# Antibody Fv design against a DUF4268 domain-containing protein

The target is a DUF4268 domain-containing protein from Limihaloglobus sulfuriphilus.

Target sequence: MKKTKKAIKLLEKIAKIERMERGKICQMKNRQHFNHQTWKNGANVVRYVPKDELEALQADIDSYNQFMDLVQQYADEIIRITRLERKKLTEKPKK

Starting Fv, numbered sequentially along each chain: VH: QVQLVQSGAEVKKPGSSVKVSCKSSGGSSKNLRISWVRQAPGQGLDWMGGINLYLGTTAYAQKFQGRVTISADIFSNTAYMELNSLTSEDTAVYFCARLGHLYSSRILDVWGQGTTVTVSS VL: QSALTQPPAVSGTPGQRVTISCSGSDSIIRELSINWYQQFPGTAPKLLIYSDDDRPSVVPDRFSGSKSGTSASLAISGLQSEDEAEYYCAATKVSKRFVVFGGGTQLTVL

The two are predicted to dock like this:
Amino acid sequence: MKKTKKAIKLLEKIAKIERMERGKICQMKNRQHFNHQTWKNGANVVRYVPKDELEALQADIDSYNQFMDLVQQYADEIIRITRLERKKLTEKPKK
Amino acid sequence: QVQLVQSGAEVKKPGSSVKVSCKSSGGSSKNLRISWVRQAPGQGLDWMGGINLYLGTTAYAQKFQGRVTISADIFSNTAYMELNSLTSEDTAVYFCARLGHLYSSRILDVWGQGTTVTVSS
Amino acid sequence: QSALTQPPAVSGTPGQRVTISCSGSDSIIRELSINWYQQFPGTAPKLLIYSDDDRPSVVPDRFSGSKSGTSASLAISGLQSEDEAEYYCAATKVSKRFVVFGGGTQLTVL
């Protein structure tokens, strides 16, 4: 096996995330309404969000952000291992 | 290092109401959710409801629906829980706790010190 | 009573492995995440286990969670006297607005 226990655990956490959404929820002018803003194909896309959908949407957005954080942690762990293996090859002096 | 500090103990008469505050300090975020959990003497934990301070959205346990009002002041990062029509059965310690989002779960990861409410005639 | 059922009490001796069960309907145990909280007398609860079997880094690895069928379990290996506390399972899900607590289990270390 080439993966550490930490890397395997990170993949298990990623697999538990079943819902995601991009973007953020922003308060609209008049302060009683919210919209969902996403970035797609170089443009800011804005959609009104009914009040009864706000919590579910925010949860999906939080899940996406935490998914991206887990992906970064996984990459950092693999990079760490890669650098250690490279260091071992350069630390075998002759004589 | 988020901290939750609650208002002090209260002694109330049956039929009155109580309003407990919960102030968040240190590292607060726009997506702060506060839950209220009570614990009667010698009894277990009982989730009452909660609020997302930024969105202003609330949720209530069915057991408390109609008697509890949860609100917040986003400028002071303070949540409030008001319980009406008190009876002796409402004598309990009332906790506030941050309802965090951790991957696939919601967790109560930061708790206030608790507020004792005693209802007696 | 509660949708999650725990034994009211469990006991063990130092060094033993003990388990605390948390039972519910199939839809609750299968569909929701099970968390575990530890509460010492006079204090607020603290998180031990989340998402069925995940452990915060500050929690010793002798605490573990598992889930099977209609039951979840908290296991404590190498039991210590300071583990004497009340333990609660809780059911949650990111998509749900509520938290459901079990009735609690008093662990006594003899």

All structures and binding effects here are predicted by computation, not measured in a laboratory.

## 1. Heavy-chain His101 to Lys

With this CDR-H3 replacement, binding is expected to fall sharply from the starting baseline. His101 lies against target Ala59, Asp62, Ser63 and Gln66, hydrogen-bonding to the last two. The lysine candidate cannot be placed reliably, so its contacts offer no explanation.

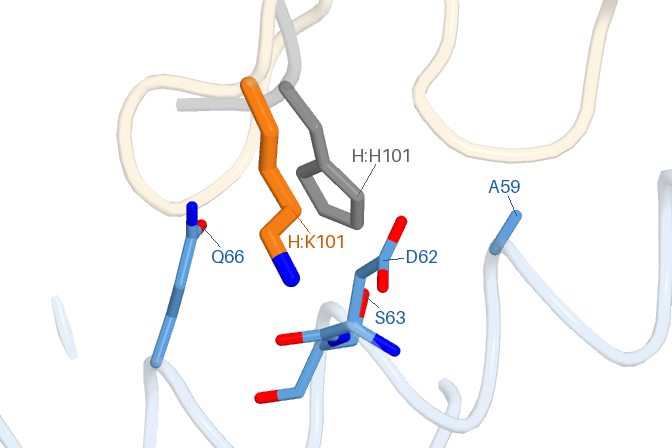
Heavy-chain His101 (gray) to Lys (orange), overlaid on the earlier pose, with target Ala59, Asp62, Ser63 and Gln66 (blue). Dashes in these pictures mark polar contacts in a single prediction; only those that persist from model to model count as bonds in the text.

## 2. Heavy-chain Tyr103 to Asn

This candidate should bind less tightly than the baseline. In CDR-H3, Tyr103 rests against target Lys13, Ile17, Gln66 and Leu70. Asparagine still reaches Lys13 and Gln66 but loses both hydrophobic partners, suggesting that the ring's broad nonpolar surface matters.

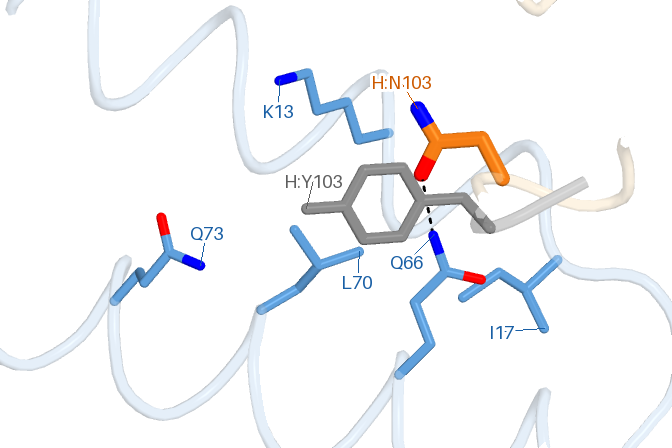
Heavy-chain Tyr103 to Asn, with target Lys13, Ile17, Gln66 and Leu70.

## 3. Light-chain Lys96 to Arg

The predicted effect is to leave binding about as it is. Neither side chain contacts the target consistently from this CDR-L3 position, and the baseline keeps lysine.

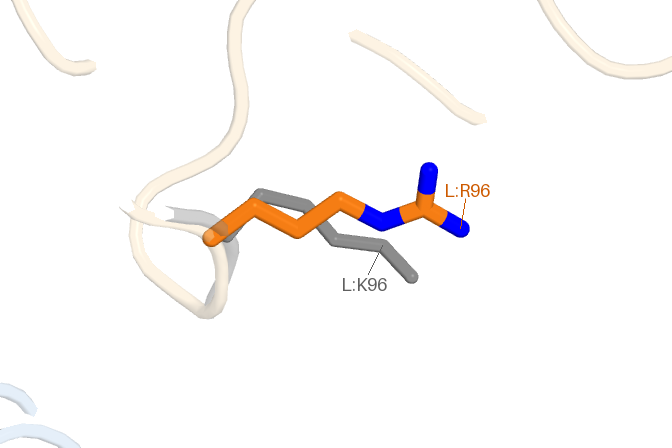
Light-chain Lys96 to Arg, with no target residue near enough to show.

## 4. Heavy-chain Tyr54 to Thr

Predicted binding after this CDR-H2 replacement: roughly unchanged. Tyrosine hydrogen-bonds to the backbone of target Ile25, whereas threonine only grazes target Gln27, Arg31 and Phe34. That bond appears dispensable, though tyrosine stays in the baseline.

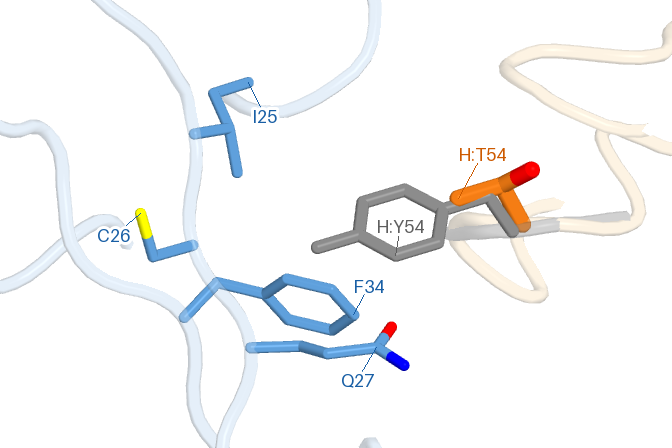
Heavy-chain Tyr54 to Thr, with target Ile25, Cys26, Gln27 and Phe34.

## 5. Heavy-chain Leu55 to Gly

This candidate loses predicted affinity. The CDR-H2 leucine nestles against target Phe34, Leu54 and Gln58, while glycine hardly reaches the surface. The pose shifts, and heavy-chain Asn52 and Thr57 lose their hydrogen bonds to target Glu55. Leucine's bulk probably helps seat the loop.

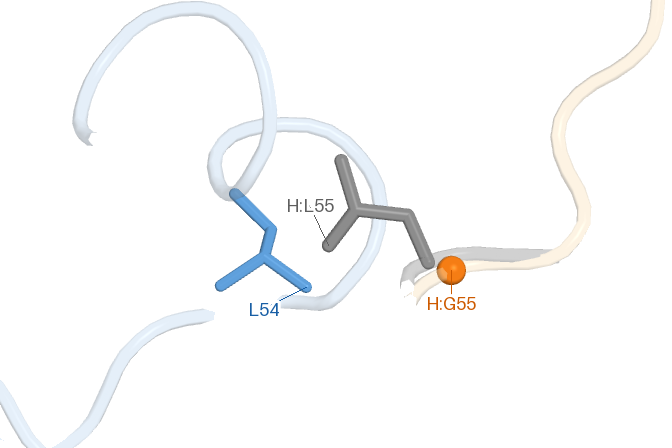
Heavy-chain Leu55 to Gly near target Leu54, with the old binder overlaid on the new pose.

## 6. Heavy-chain His101 to Tyr

This replacement registers as a predicted regression from the baseline. Tyrosine hydrogen-bonds to the backbone of target Asn65 and Gln66 but gives up histidine's contacts with Ala59 and Ser63. The larger ring may fit poorly against this stretch of helix.

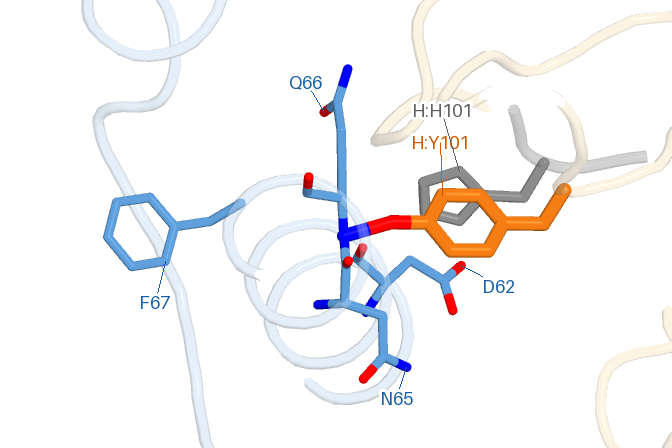
Heavy-chain His101 to Tyr near target Asp62, Asn65 and Gln66, with the old binder overlaid on the new pose.

## 7. Heavy-chain Ser104 to Leu

With leucine at this CDR-H3 position, binding is expected to decrease. Both residues touch target Lys16, but heavy-chain Asn52 and Arg106 lose their polar links to target Glu55. A bulky hydrophobic group may unsettle the interface without adding a partner.

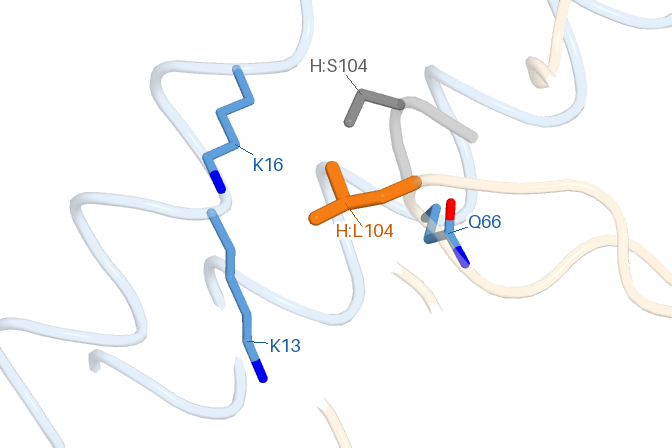
Heavy-chain Ser104 to Leu, with target Lys13, Lys16 and Gln66.

## 8. Heavy-chain Ser104 to Asn

This candidate should bind more tightly than the baseline. Asparagine keeps serine's contact with target Lys16, and light-chain Ser51 now also packs against that lysine. A polar amide plausibly suits these charged surroundings better than the similarly sized leucine. Asn104 joins the baseline.

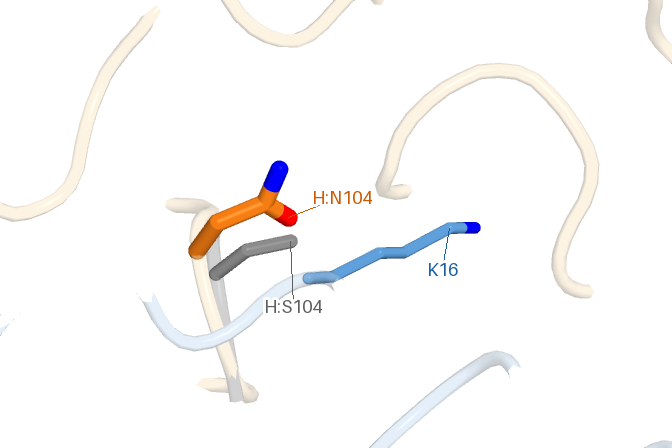
Heavy-chain Ser104 to Asn, with target Lys16.

## 9. Heavy-chain Thr57 to Val and His101 to Gln

Together, these replacements are predicted to strengthen binding. In CDR-H2, valine trades threonine's contact with target Lys51 and hydrogen bond to Glu55 for hydrophobic contact with Leu54. Glutamine preserves histidine's hydrogen bonds to target Ser63 and Gln66 and adds one to the Ala59 backbone. Either change could account for the gain, and both carry forward.

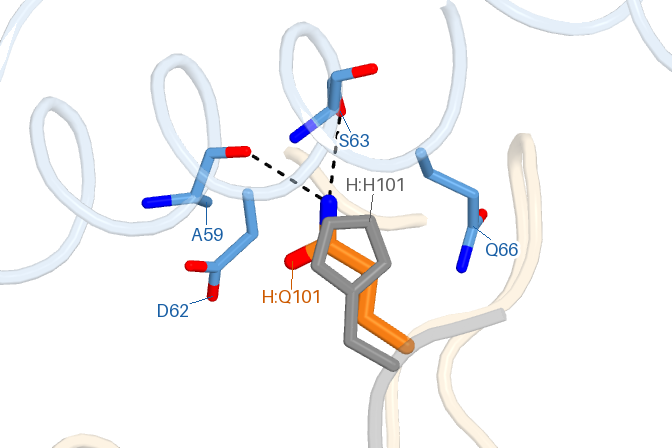
Heavy-chain His101 to Gln, with target Ala59, Asp62, Ser63 and Gln66.

## 10. Light-chain Asp54 to Arg

Predicted binding after this CDR-L2 replacement: greatly reduced. Aspartate forms salt bridges with target Lys9 and Lys16. No reliable arrangement emerges for the arginine candidate, but repulsion from those lysines is a likely cause.

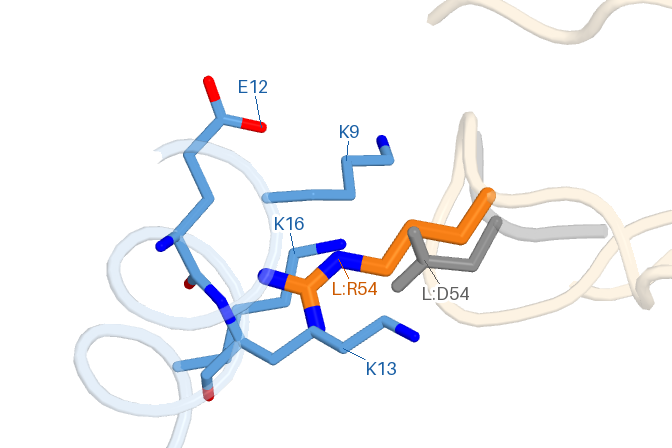
Light-chain Asp54 to Arg, overlaid on the earlier pose, with target Lys9, Glu12, Lys13 and Lys16.

## 11. Heavy-chain Val57 to Thr, Thr58 to Ala, Gln101 to His and Asn104 to Ser

This candidate loses much of the baseline's predicted affinity. Three replacements restore starting residues: Thr57 touches target Lys51 instead of Leu54, His101 lacks the bond to the target Ala59 backbone, and Ser104 still meets target Lys16, though light-chain Ser51 stops packing there. Undoing the earlier gains probably contributes. Heavy-chain position 58 has no stable contact either way, and its share is unknown.

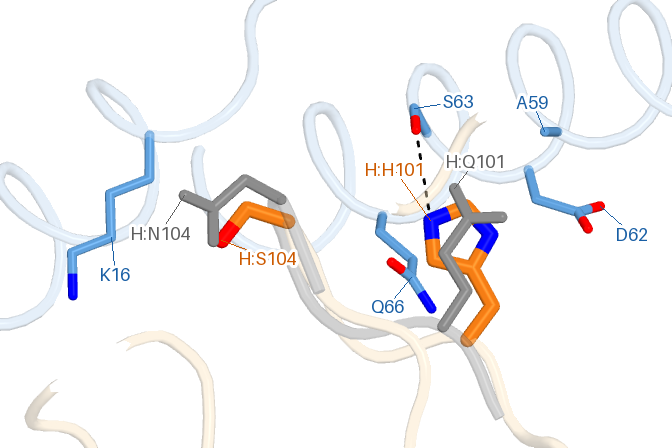
Heavy-chain Gln101 to His and Asn104 to Ser, with target Lys16, Ala59, Asp62, Ser63 and Gln66.

## 12. Heavy-chain Asn104 to Phe; light-chain Tyr50 to His, Asp53 to Pro and Asp54 to Asn

This set registers as a large predicted regression. Phenylalanine still touches target Lys16, while light-chain framework position 50 loses only a glancing contact with target Lys13. Removing both CDR-L2 aspartates erases their salt bridges to the target's Lys9 and Lys16 patch. Lost charge pairing is the likeliest explanation, although no replacement is isolated.

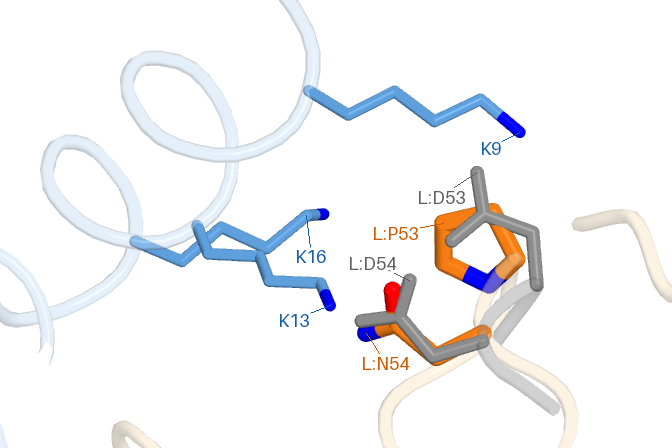
Light-chain Asp53 to Pro and Asp54 to Asn, with target Lys9, Lys13 and Lys16.

## 13. Heavy-chain Leu55 to Met and Tyr103 to Ala

With both replacements, binding is expected to decrease from the baseline. Methionine keeps target Leu54 and Gln58 as partners and exchanges Phe34 for Ile25. Alanine's backbone still bonds to target Gln66, but the ring's packing against Lys13, Ile17 and Leu70 disappears. This echoes candidate 2, though methionine may also contribute.

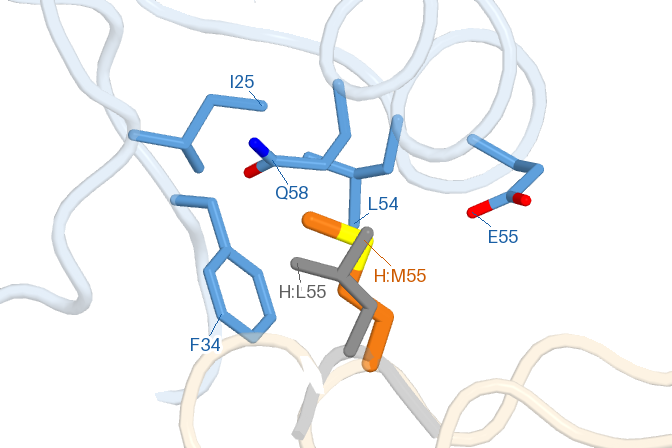
Heavy-chain Leu55 to Met, with target Ile25, Phe34, Leu54 and Gln58.

## 14. Heavy-chain Lys30 to Arg; light-chain Leu32 to Phe

This candidate should bind about as well as the baseline. Unlike lysine, the CDR-H1 arginine hydrogen-bonds to the backbone of target Ile25, while the CDR-L1 position remains without a lasting contact. Light-chain Lys93 loses a salt bridge to target Glu18, possibly offsetting the new bond. Neither replacement is adopted here.

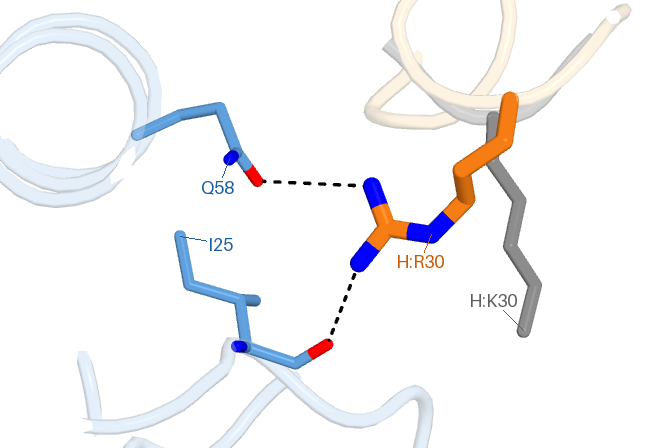
Heavy-chain Lys30 to Arg, with target Ile25 and Gln58.

## 15. Heavy-chain Asn31 to Pro, Leu55 to Met and Leu102 to Gln; light-chain Asp53 to Ser

The predicted effect is to weaken binding greatly. Proline in CDR-H1 loses asparagine's contact with target Gln58 and hydrogen bond to Asp62. Serine gives up the salt bridge to target Lys16, and light-chain Asp54 loses its bridge to target Lys9. Methionine adds contact with target Ile25, while heavy-chain position 102 still only brushes target Gln66. The polar losses plausibly dominate, but their shares cannot be separated.

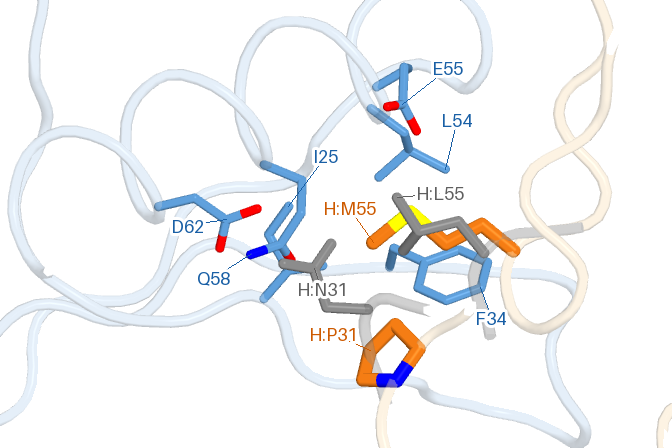
Heavy-chain Leu55 to Met and Asn31 to Pro, with target Ile25, Phe34, Leu54, Gln58 and Asp62.

## 16. Heavy-chain Lys30 to Arg, Leu32 to Asp, Tyr54 to Phe and Gly100 to Ile

Predicted binding after these replacements: improved. Arginine bonds to the backbone of target Ile25 and also lies against Gln58. Phenylalanine drops tyrosine's baseline contacts with target Gln27 and Phe34. Heavy-chain positions 32 and 100 have no consistent contact before or after, but might reshape their loops. Elsewhere, light-chain Asp53 gains a salt bridge to target Lys9, and heavy-chain Arg33 loses one to target Asp62. The contacts single out no cause, and the same arginine came without a gain in candidate 14. All four replacements carry forward.

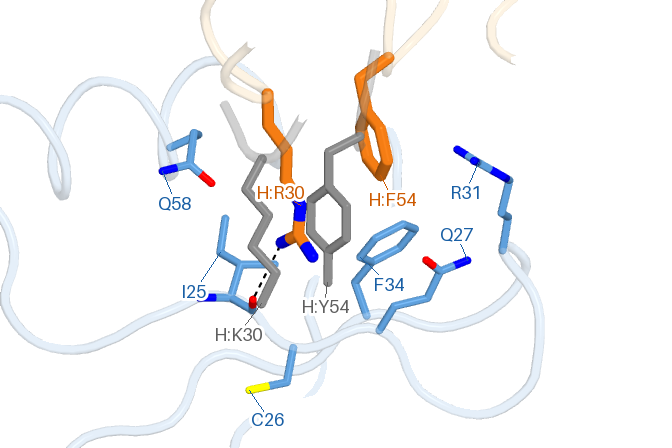
Heavy-chain Tyr54 to Phe and Lys30 to Arg, with target Ile25, Gln27, Arg31, Phe34 and Gln58.

## Final design

Candidate 16 is the best overall and is predicted to bind far better than the start. It carries heavy-chain Lys30 to Arg, Leu32 to Asp, Tyr54 to Phe, Thr57 to Val, Gly100 to Ile, His101 to Gln and Ser104 to Asn.

Final Fv: VH: QVQLVQSGAEVKKPGSSVKVSCKSSGGSSRNDRISWVRQAPGQGLDWMGGINLFLGVTAYAQKFQGRVTISADIFSNTAYMELNSLTSEDTAVYFCARLIQLYNSRILDVWGQGTTVTVSS VL: QSALTQPPAVSGTPGQRVTISCSGSDSIIRELSINWYQQFPGTAPKLLIYSDDDRPSVVPDRFSGSKSGTSASLAISGLQSEDEAEYYCAATKVSKRFVVFGGGTQLTVL

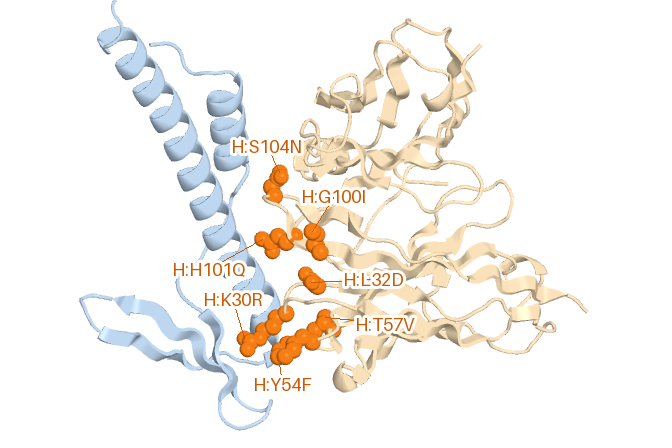
The final complex, with the target pale blue, the binder pale orange and side chains that differ from the start as orange spheres.

## What this target wants from a binder

The predictions favor acidic residues at light-chain positions 53 and 54, facing target Lys9 and Lys16. In heavy-chain CDR-H3, they favor an aromatic Tyr103 over target Ile17 and Leu70, a polar Asn104 beside target Lys16, and a slender, neutral Gln101 hydrogen-bonding to target Ala59, Ser63 and Gln66. Hydrophobic heavy-chain Leu55 and Val57 cover target Leu54 and Glu55, although Val57 and Gln101 are supported only as a pair. Heavy-chain Arg30, Asn31 and Arg33 add polar links to target Ile25, Asp62 and Glu55, respectively.

The predictions argue against reversing or removing the light-chain negative charges. On the heavy chain, they disfavor shrinking positions 55 or 103, placing lysine or tyrosine at 101, and adding hydrophobic bulk at 104.